Q: The target is a coiled-coil protein from Legionella, possibly just one domain of it.

Target sequence: MPLFTWGTLHEIGVVLSGWELNNLIKLNITLGSHFLNLENRLIAAEDEMQLLKQSNAQALTPEEQKRLEELKRTINNIDSEKKRCVPELNLISRLIETKKNQEQYWENLNLKKESQFNPGAGG

Starting minibinder sequence: MAKKKKKKKKRSEEEEELEKFYEHELDNLKWLKKIVETIAKRIKENNGSESSEIFLQEMLEQIDELKEAVREVRKEYREALKKAA

Modelled complex:
Amino acid sequence: MPLFTWGTLHEIGVVLSGWELNNLIKLNITLGSHFLNLENRLIAAEDEMQLLKQSNAQALTPEEQKRLEELKRTINNIDSEKKRCVPELNLISRLIETKKNQEQYWENLNLKKESQFNPGAGG
Amino acid sequence: MAKKKKKKKKRSEEEEELEKFYEHELDNLKWLKKIVETIAKRIKENNGSESSEIFLQEMLEQIDELKEAVREVRKEYREALKKAA
């Protein structure tokens, strides 16, 4: 069968869609893991900052003061990145759902085309 | 061969449909690449894990490889049309 048919097109579409869906799922897992890592780092930074304040807020050493400022910057950076991750995780989840629906649509379309479409595509 | 190309009005409609399919799939891969690049850059900028960076770079390479595979299938389709003439 040297010419393309709807069966050949469907096979290519299924392979491409499956690969795309698989990679969206992997991306979702990767970004989700990054978000959880950020959350753990935030908790650790906040705990360290609380301990510094409890030890002696009136007499922080220059080293402790420097560390406090580093922790404040770390917390701000982490908070900003967490805020950007949320809409991306939501978007990727929607894209995964859309891609699953496209695979179902392609499969249904191919079954309909094969039942109706068999006149010889090589015209 | 040249006469076959001149007589492909009916094939032109089927050919157009397949061309739209391939362009759509290449656009999807281009779009996915942009998303992965954006996320990879930001994970790096935010001191994300090195394993995440490596994984996303591998994904970008796979996207490029798949884009080339789609282009090759498109080329084979076009060559098959010529041989059918």
């Amino acid at each position: 069968m040297p010419l393309f048919t709807w069966g050949t097109l469907h096979e290519i579409g299924v392979v491409l869609s499956g690969w795309e869906l698989n990679n969206l799922i992997k991306l979702n897992i990767t970004l989700g893991s990054h978000f959880l890592n950020l959350e753990n780092r935030l908790i650790a930074a906040e705990d360290e900052m609380q301990l510094l304040k409890q030890s002696n807020a009136q007499a922080l050493t220059p080293e402790e003061q420097k560390r406090l400022e580093e922790l404040k910057r770390t917390i701000n950076n982490i908070d900003s990145e967490k805020k950007r991750c949320v809409p991306e995780l939501n978007l990727i989840s929607r894209l995964i759902e859309t891609k699953k629906n496209q695979e179902q649509y392609w499969e249904n379309l191919n079954l309909k085309k094969e039942s109706q479409f068999n006149p010889g595509a090589g015209g | 061969m040249a006469k076959k190309k001149k007589k492909k009005k009916k094939r032109s409609e089927e050919e157009e449909e397949l061309e739209k399919f391939y362009e759509h799939e290449l656009d999807n891969l281009k779009w996915l690449k942009k998303i992965v690049e954006t996320i990879a850059k930001r994970i790096k900028e935010n001191n994300g894990s090195e394993s995440s960076e490596i994984f996303l770079q591998e994904m970008l390479e796979q996207i490029d490889e798949l884009k080339e595979a789609v282009r090759e299938v498109r080329k084979e389709y076009r060559e098959a049309l010529k041989k059918a003439a």

All structures and binding outcomes here are computational estimates, and none has been measured.

What happens if binder leucine 56 goes to glutamate and isoleucine 63 to methionine?

A: The mutant comes out behind in the prediction. Both positions lie in the binder's second helix. Leu56 packs on target Thr30, whereas glutamate finds no steady partner. Ile63 rests on target Trp19, whereas methionine only grazes target Asn23. The pose shifts, and either lost hydrophobic contact could be responsible.

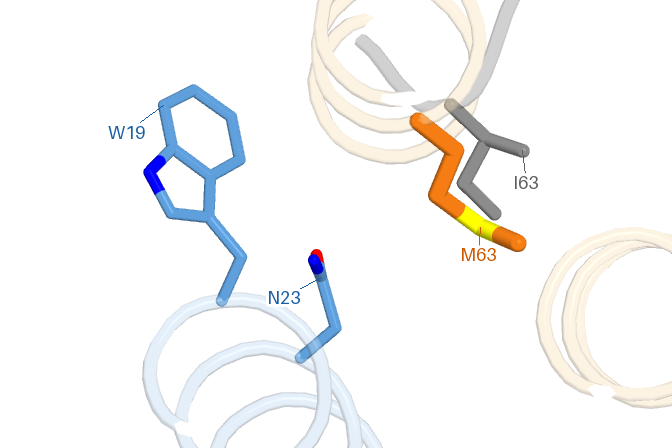
Isoleucine 63 to methionine near target Trp19 and Asn23, with the old side chain gray, the new one orange and target residues blue. Here and below, any dashes link polar atoms that lie close in one sampled model; the description keeps to bonds found in a majority of the models.

Q: What about phenylalanine 21 to tryptophan, in the first helix?

A: That is expected to reduce affinity sharply. Phe21 fits against target Gly13 and Trp106, but the mutant cannot be placed with confidence. The hollow beside a glycine may accommodate one ring but not tryptophan's two.

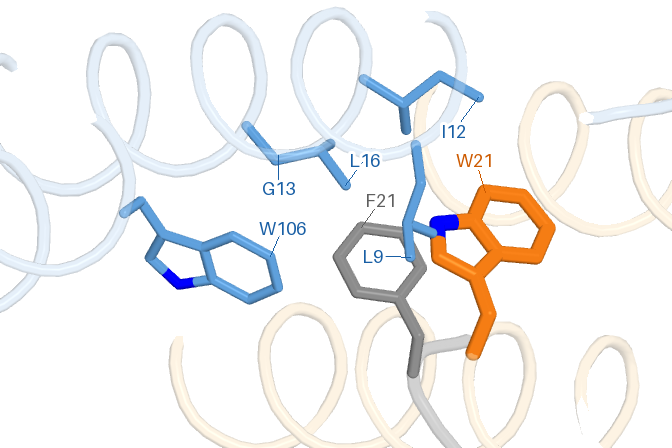
Phenylalanine 21 to tryptophan, overlaid on the earlier pose, with target Gly13 and Trp106.

Q: And glutamate 14 to threonine with arginine 42 to valine, both in the first helix?

A: The pair falls far behind in the prediction, with no reliable pose. Glu14 has no steady target contact, while Arg42 forms salt bridges with target Glu81 and Glu88, despite the nearby positive charge of target Arg84. Valine cannot make those bridges, though the two mutations' effects are not separated.

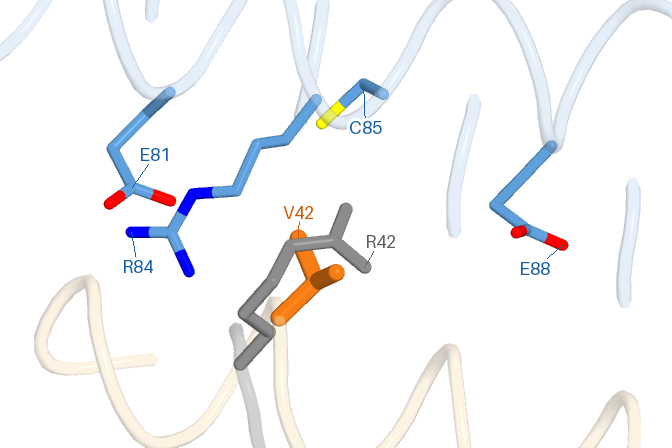
Arginine 42 to valine near target Glu81, Arg84 and Glu88.

Q: How does tyrosine 22 to arginine fare?

A: It is expected to reduce affinity. The first-helix tyrosine leans on target Ile12, while arginine makes no lasting contact, and binder Leu18 also loses target Leu9. A charged side chain probably suits this hydrophobic patch poorly.

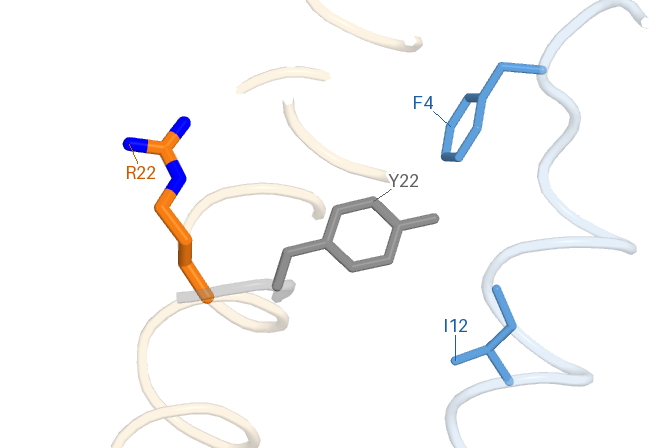
Tyrosine 22 to arginine near target Phe4 and Ile12.

Q: What does asparagine 46 to phenylalanine do?

A: It comes out ahead in the prediction and becomes the running best. At the end of the first helix, Asn46 hydrogen-bonds to target Glu81. Phenylalanine gives up that bond but packs against target His34, Leu38, Asn77, Ile78 and Glu81, keeping the backbone hydrogen bond to target Arg41. The ring seems to fill a partly hydrophobic site that asparagine leaves open.

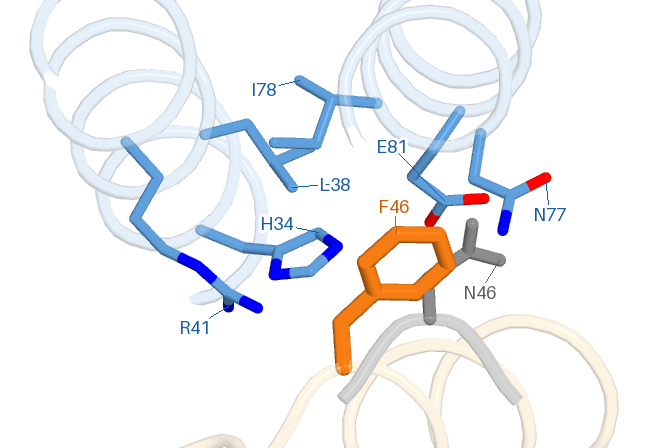
Asparagine 46 to phenylalanine among target His34, Leu38, Arg41, Asn77, Ile78 and Glu81.

Q: With Phe46 in place, what about alanine 80 to phenylalanine?

A: A large reduction in affinity is expected. Late in the second helix, Ala80 just brushes target Phe4, and the mutant has no dependable pose. There may be too little room for a ring beside the target's N-terminal loop.

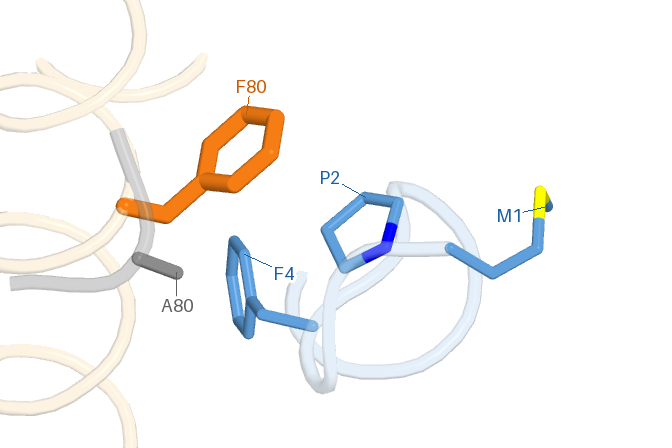
Alanine 80 to phenylalanine near target Met1, Pro2 and Phe4.

Q: And phenylalanine 55 to threonine, in the same helix?

A: This mutant comes out behind the running best in the prediction. Phe55 covers target Lys26 and Leu27, whereas threonine hardly reaches target Thr30. Binder Phe46 also loses target Leu38. The short, polar side chain probably cannot replace the ring's packing surface.

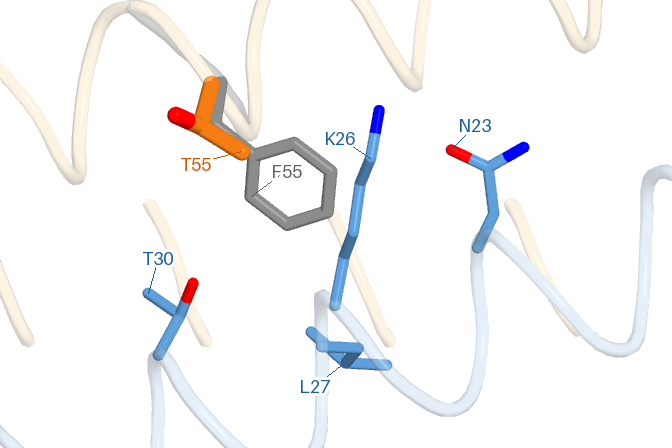
Phenylalanine 55 to threonine near target Lys26, Leu27 and Thr30.

Q: What follows from methionine 59 to glutamine, one turn along?

A: The prediction puts it far behind. Met59 lies against target Trp19 and Asn23, and with glutamine no convincing pose emerges. The side chains are similar in length, which suggests that burying a polar amide is the problem.

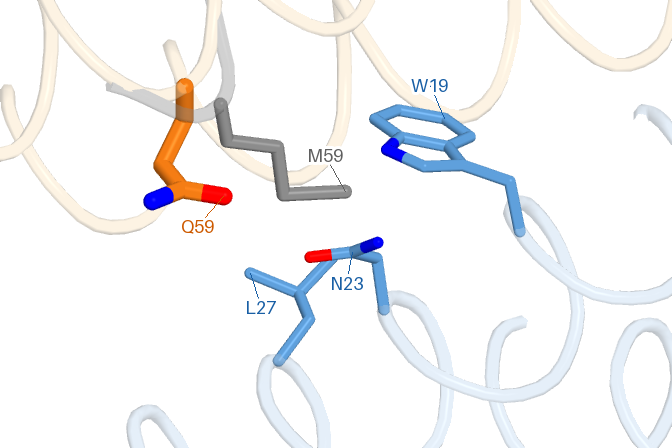
Methionine 59 to glutamine, overlaid on the earlier pose, with target Trp19, Asn23 and Leu27.

Q: How about glutamine 62 to isoleucine, also in the second helix?

A: It is expected to reduce affinity greatly. Gln62 packs on target Trp19 and hydrogen-bonds to it. Isoleucine instead meets target Asn23, Lys26 and Leu27 in a shifted pose. New contacts appear, but binder Phe46 loses its backbone bond to target Arg41, and binder Phe55 leaves target Lys26. The branched side chain may favor a poorer overall fit.

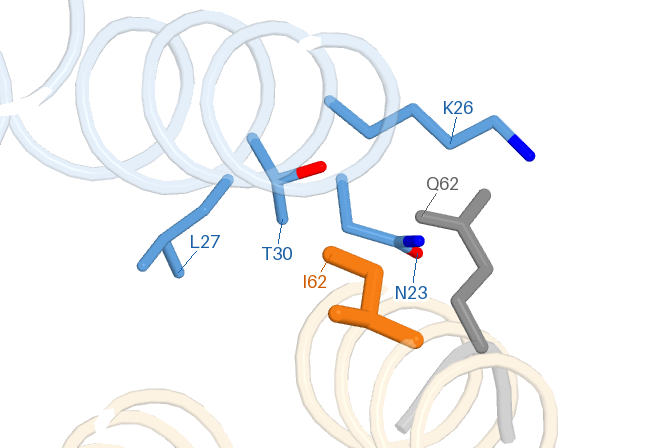
Glutamine 62 to isoleucine, with the old binder overlaid on the new pose, near target Asn23, Lys26 and Leu27.

Q: What if phenylalanine 55 goes to arginine and alanine 80 to threonine?

A: Together they come out far behind in the prediction. Arg55 gives up target Lys26 and Leu27 and only skims target Thr30, while Thr80 loses alanine's light touch on target Phe4. Binder Trp31 also loses target Leu95. A positive charge near target Lys26 could hurt, but neither mutation is isolated.

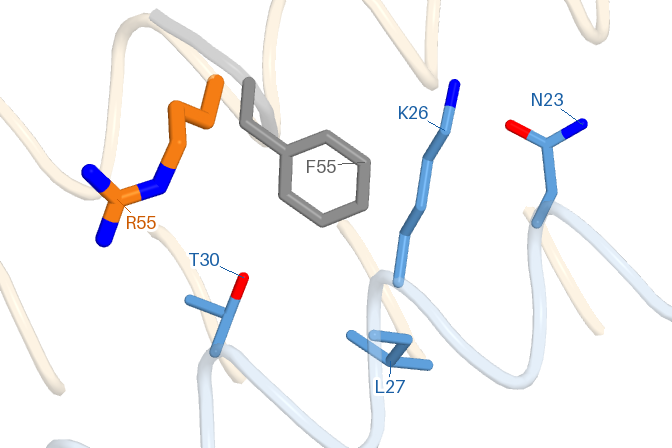
Phenylalanine 55 to arginine near target Lys26, Leu27 and Thr30.

Q: And threonine 38 to arginine, in the first helix, with glutamine 62 to glycine?

A: This combination is expected to enhance affinity, so both mutations join Phe46 in the running best. Thr38 grazes target Glu88, and arginine has no steady contact. Gly62 gives up the hydrogen bond and most of the packing with target Trp19, while binder Met59 gains target Leu27. Removing bulk might let the helix settle closer, but the contacts do not clearly explain the gain, and neither mutation can be credited alone.

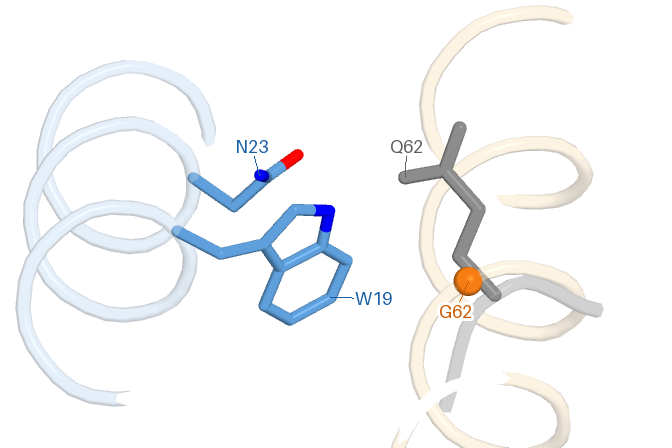
Glutamine 62 to glycine near target Trp19 and Asn23.

Q: From there, what about asparagine 28 to aspartate in the first helix and serine 52 to tyrosine in the second?

A: The mutant lands far behind in the prediction. Asp28 loses asparagine's faint contact with target Lys99. Where Ser52 scarcely meets target Thr30, tyrosine packs on target Lys26, Leu27 and Thr30, hydrogen-bonding to Thr30 and the Lys26 backbone. Those contacts belong to a different pose, however, so they may come at the expense of the previous fit.

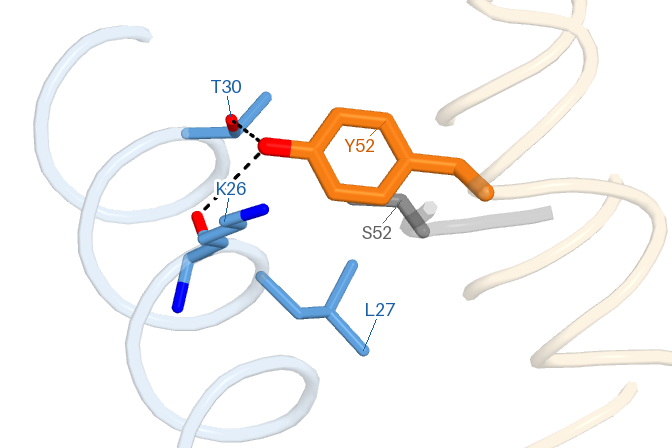
Serine 52 to tyrosine, with the old binder overlaid on the new pose, near target Lys26, Leu27 and Thr30.

Q: How do tyrosine 22 to phenylalanine and arginine 42 to serine fare together?

A: They come out about level in the prediction and are not carried forward. Phe22 loses tyrosine's light contacts with target Phe4 and Ile12. Ser42 trades the salt bridges for hydrogen bonds to target His34 and Glu81, while binder Arg38 now bridges to Glu81. That may compensate, so Arg42 appears replaceable here. Hydrophobic contacts along the first helix are both gained and lost.

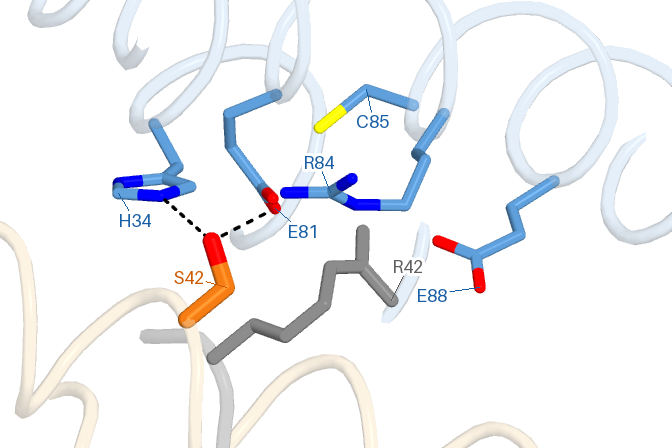
Arginine 42 to serine near target His34, Glu81 and Glu88.

Q: What about asparagine 28 to aspartate with alanine 80 to glutamate?

A: The pair is expected to reduce affinity. Asp28 gains a salt bridge with target Lys99, but Glu80 loses the packing that alanine now makes on target Leu3. A charge may be unwelcome beside that hydrophobic loop, though the cost cannot be assigned to one mutation.

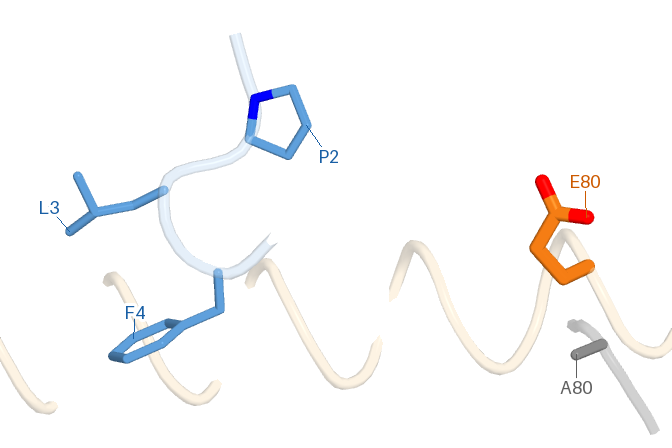
Alanine 80 to glutamate near target Pro2, Leu3 and Phe4.

Q: And isoleucine 39 to serine with serine 52 to tyrosine?

A: In the prediction, this mutant comes out well behind. Ile39, in the first helix, packs against target Leu27, Leu31 and Glu88, whereas serine offers only a hydrogen bond to Glu88. Tyr52 rests on target Thr30 and His34. Uncovering the two leucines is a plausible cost.

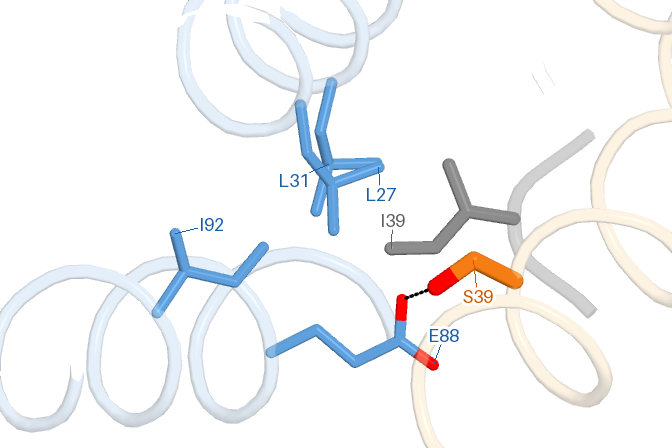
Isoleucine 39 to serine near target Leu27, Leu31 and Glu88.

Q: What does serine 52 to tyrosine do alone?

A: It is expected to reduce affinity. The ring extends serine's slight contact into packing on target Thr30, Ser33 and His34, and binder Ile35 gains target Leu91, so the contacts do not explain the loss. Both double mutants containing Tyr52 fall further, suggesting that Asp28 and Ser39 each add a cost in its company.

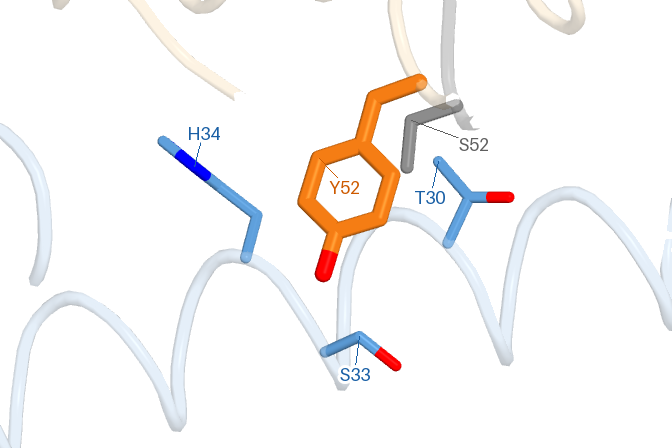
Serine 52 to tyrosine near target Thr30, Ser33 and His34.

Q: What if phenylalanine 55 goes to tryptophan and leucine 66 to tyrosine, both in the second helix?

A: That is expected to reduce affinity severely. Phe55 lies across target Lys26, Leu27 and Thr30, and Leu66 against target Leu16 and Trp19. The mutant yields no trustworthy pose, perhaps because one or both larger side chains crowd an already snug surface.

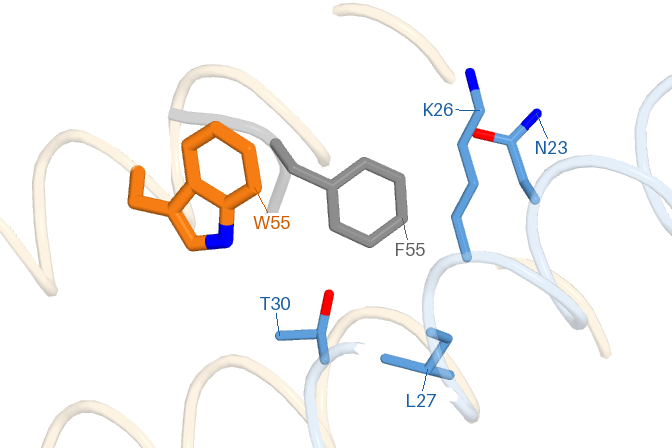
Phenylalanine 55 to tryptophan, overlaid on the earlier pose, with target Lys26, Leu27 and Thr30.

Q: And isoleucine 43 to valine, in the first helix?

A: It ends up far behind in the prediction. Ile43 packs on target His34, whereas valine only brushes target Leu27 and Leu31 in a different pose. Valine is just one carbon smaller, so isoleucine's extra reach may help hold the binder in position.

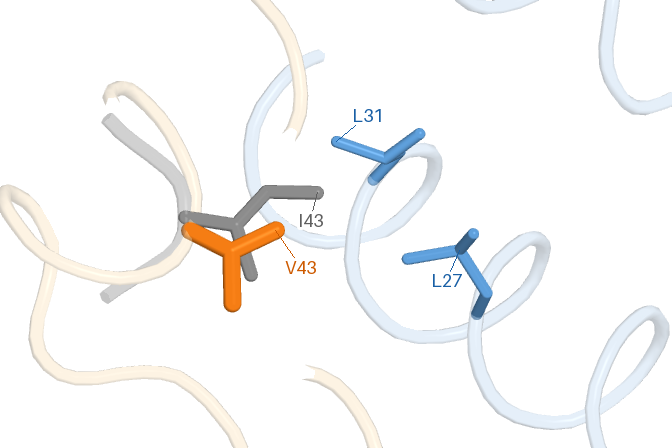
Isoleucine 43 to valine, with the old binder overlaid on the new pose, near target Leu27 and Leu31.

Q: How about glutamate 25 to lysine, in the first helix, with isoleucine 63 to valine?

A: Much reduced affinity is expected. Glu25 forms a salt bridge with target Lys99, although it also sits near target Glu20. Lysine still packs on target Leu16, but now faces a like charge in Lys99. Val63 loses target Trp19, the pose shifts, and binder Phe46 loses its backbone bond to target Arg41. Either mutation could contribute.

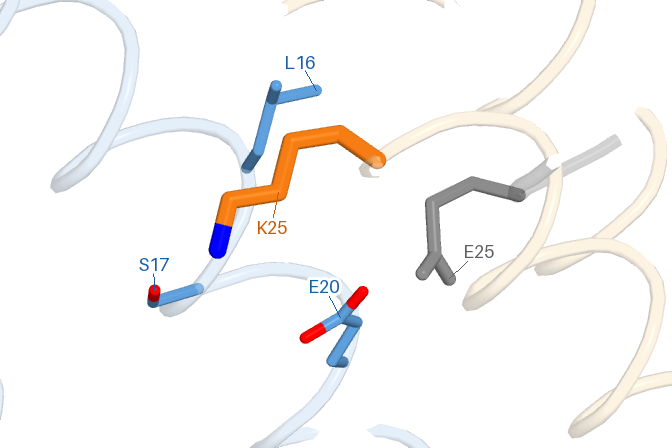
Glutamate 25 to lysine, with the old binder overlaid on the new pose, near target Leu16 and Glu20.

Q: Which design is best overall?

A: It combines asparagine 46 to phenylalanine, threonine 38 to arginine and glutamine 62 to glycine. It comes out far ahead of the start in the prediction, with a confidently modelled interface.

Final sequence: MAKKKKKKKKRSEEEEELEKFYEHELDNLKWLKKIVERIAKRIKEFNGSESSEIFLQEMLEGIDELKEAVREVRKEYREALKKAA

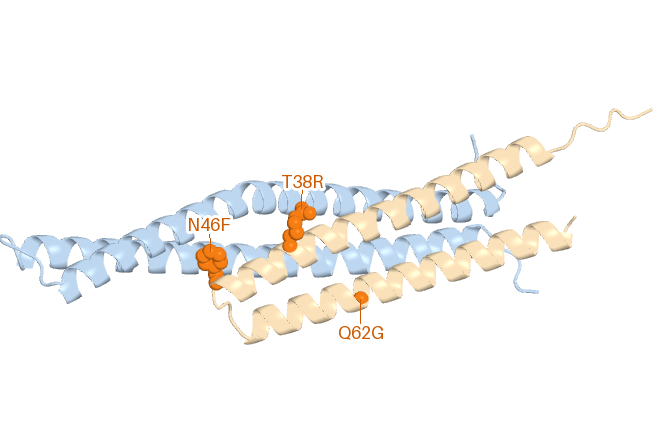
The final complex, with the target pale blue, the binder pale orange and side chains that differ from the start as orange spheres.

Q: So what does this target want from a binder?

A: The predictions favor closely sized hydrophobic side chains along both helices. On the binder's first helix, that means Phe21 by target Trp106, Ile39 on target Leu27 and Leu31, Ile43 on target His34, and Phe46 between target His34 and Leu38. Phe46 is the one gain traced to a single mutation. On the second helix, Phe55 and Met59 cover the stretch from target Asn23 to Thr30. Binder Leu56 on target Thr30, and Ile63 and Leu66 on target Trp19, also look useful, though they change only in double mutants.

Small residues seem preferable at binder positions 52, 62 and 80, although the evidence for Gly62 is shared with Arg38. The favored charge pattern puts binder Glu25 by target Lys99 and an arginine within reach of target Glu81.

The predictions disfavor larger rings at binder positions 21, 52 and 80, arginine at 22, isoleucine at 62, valine at 43, and polar replacements at 55 and 59. Added contacts are a poor guide on their own, especially when they come with a changed pose.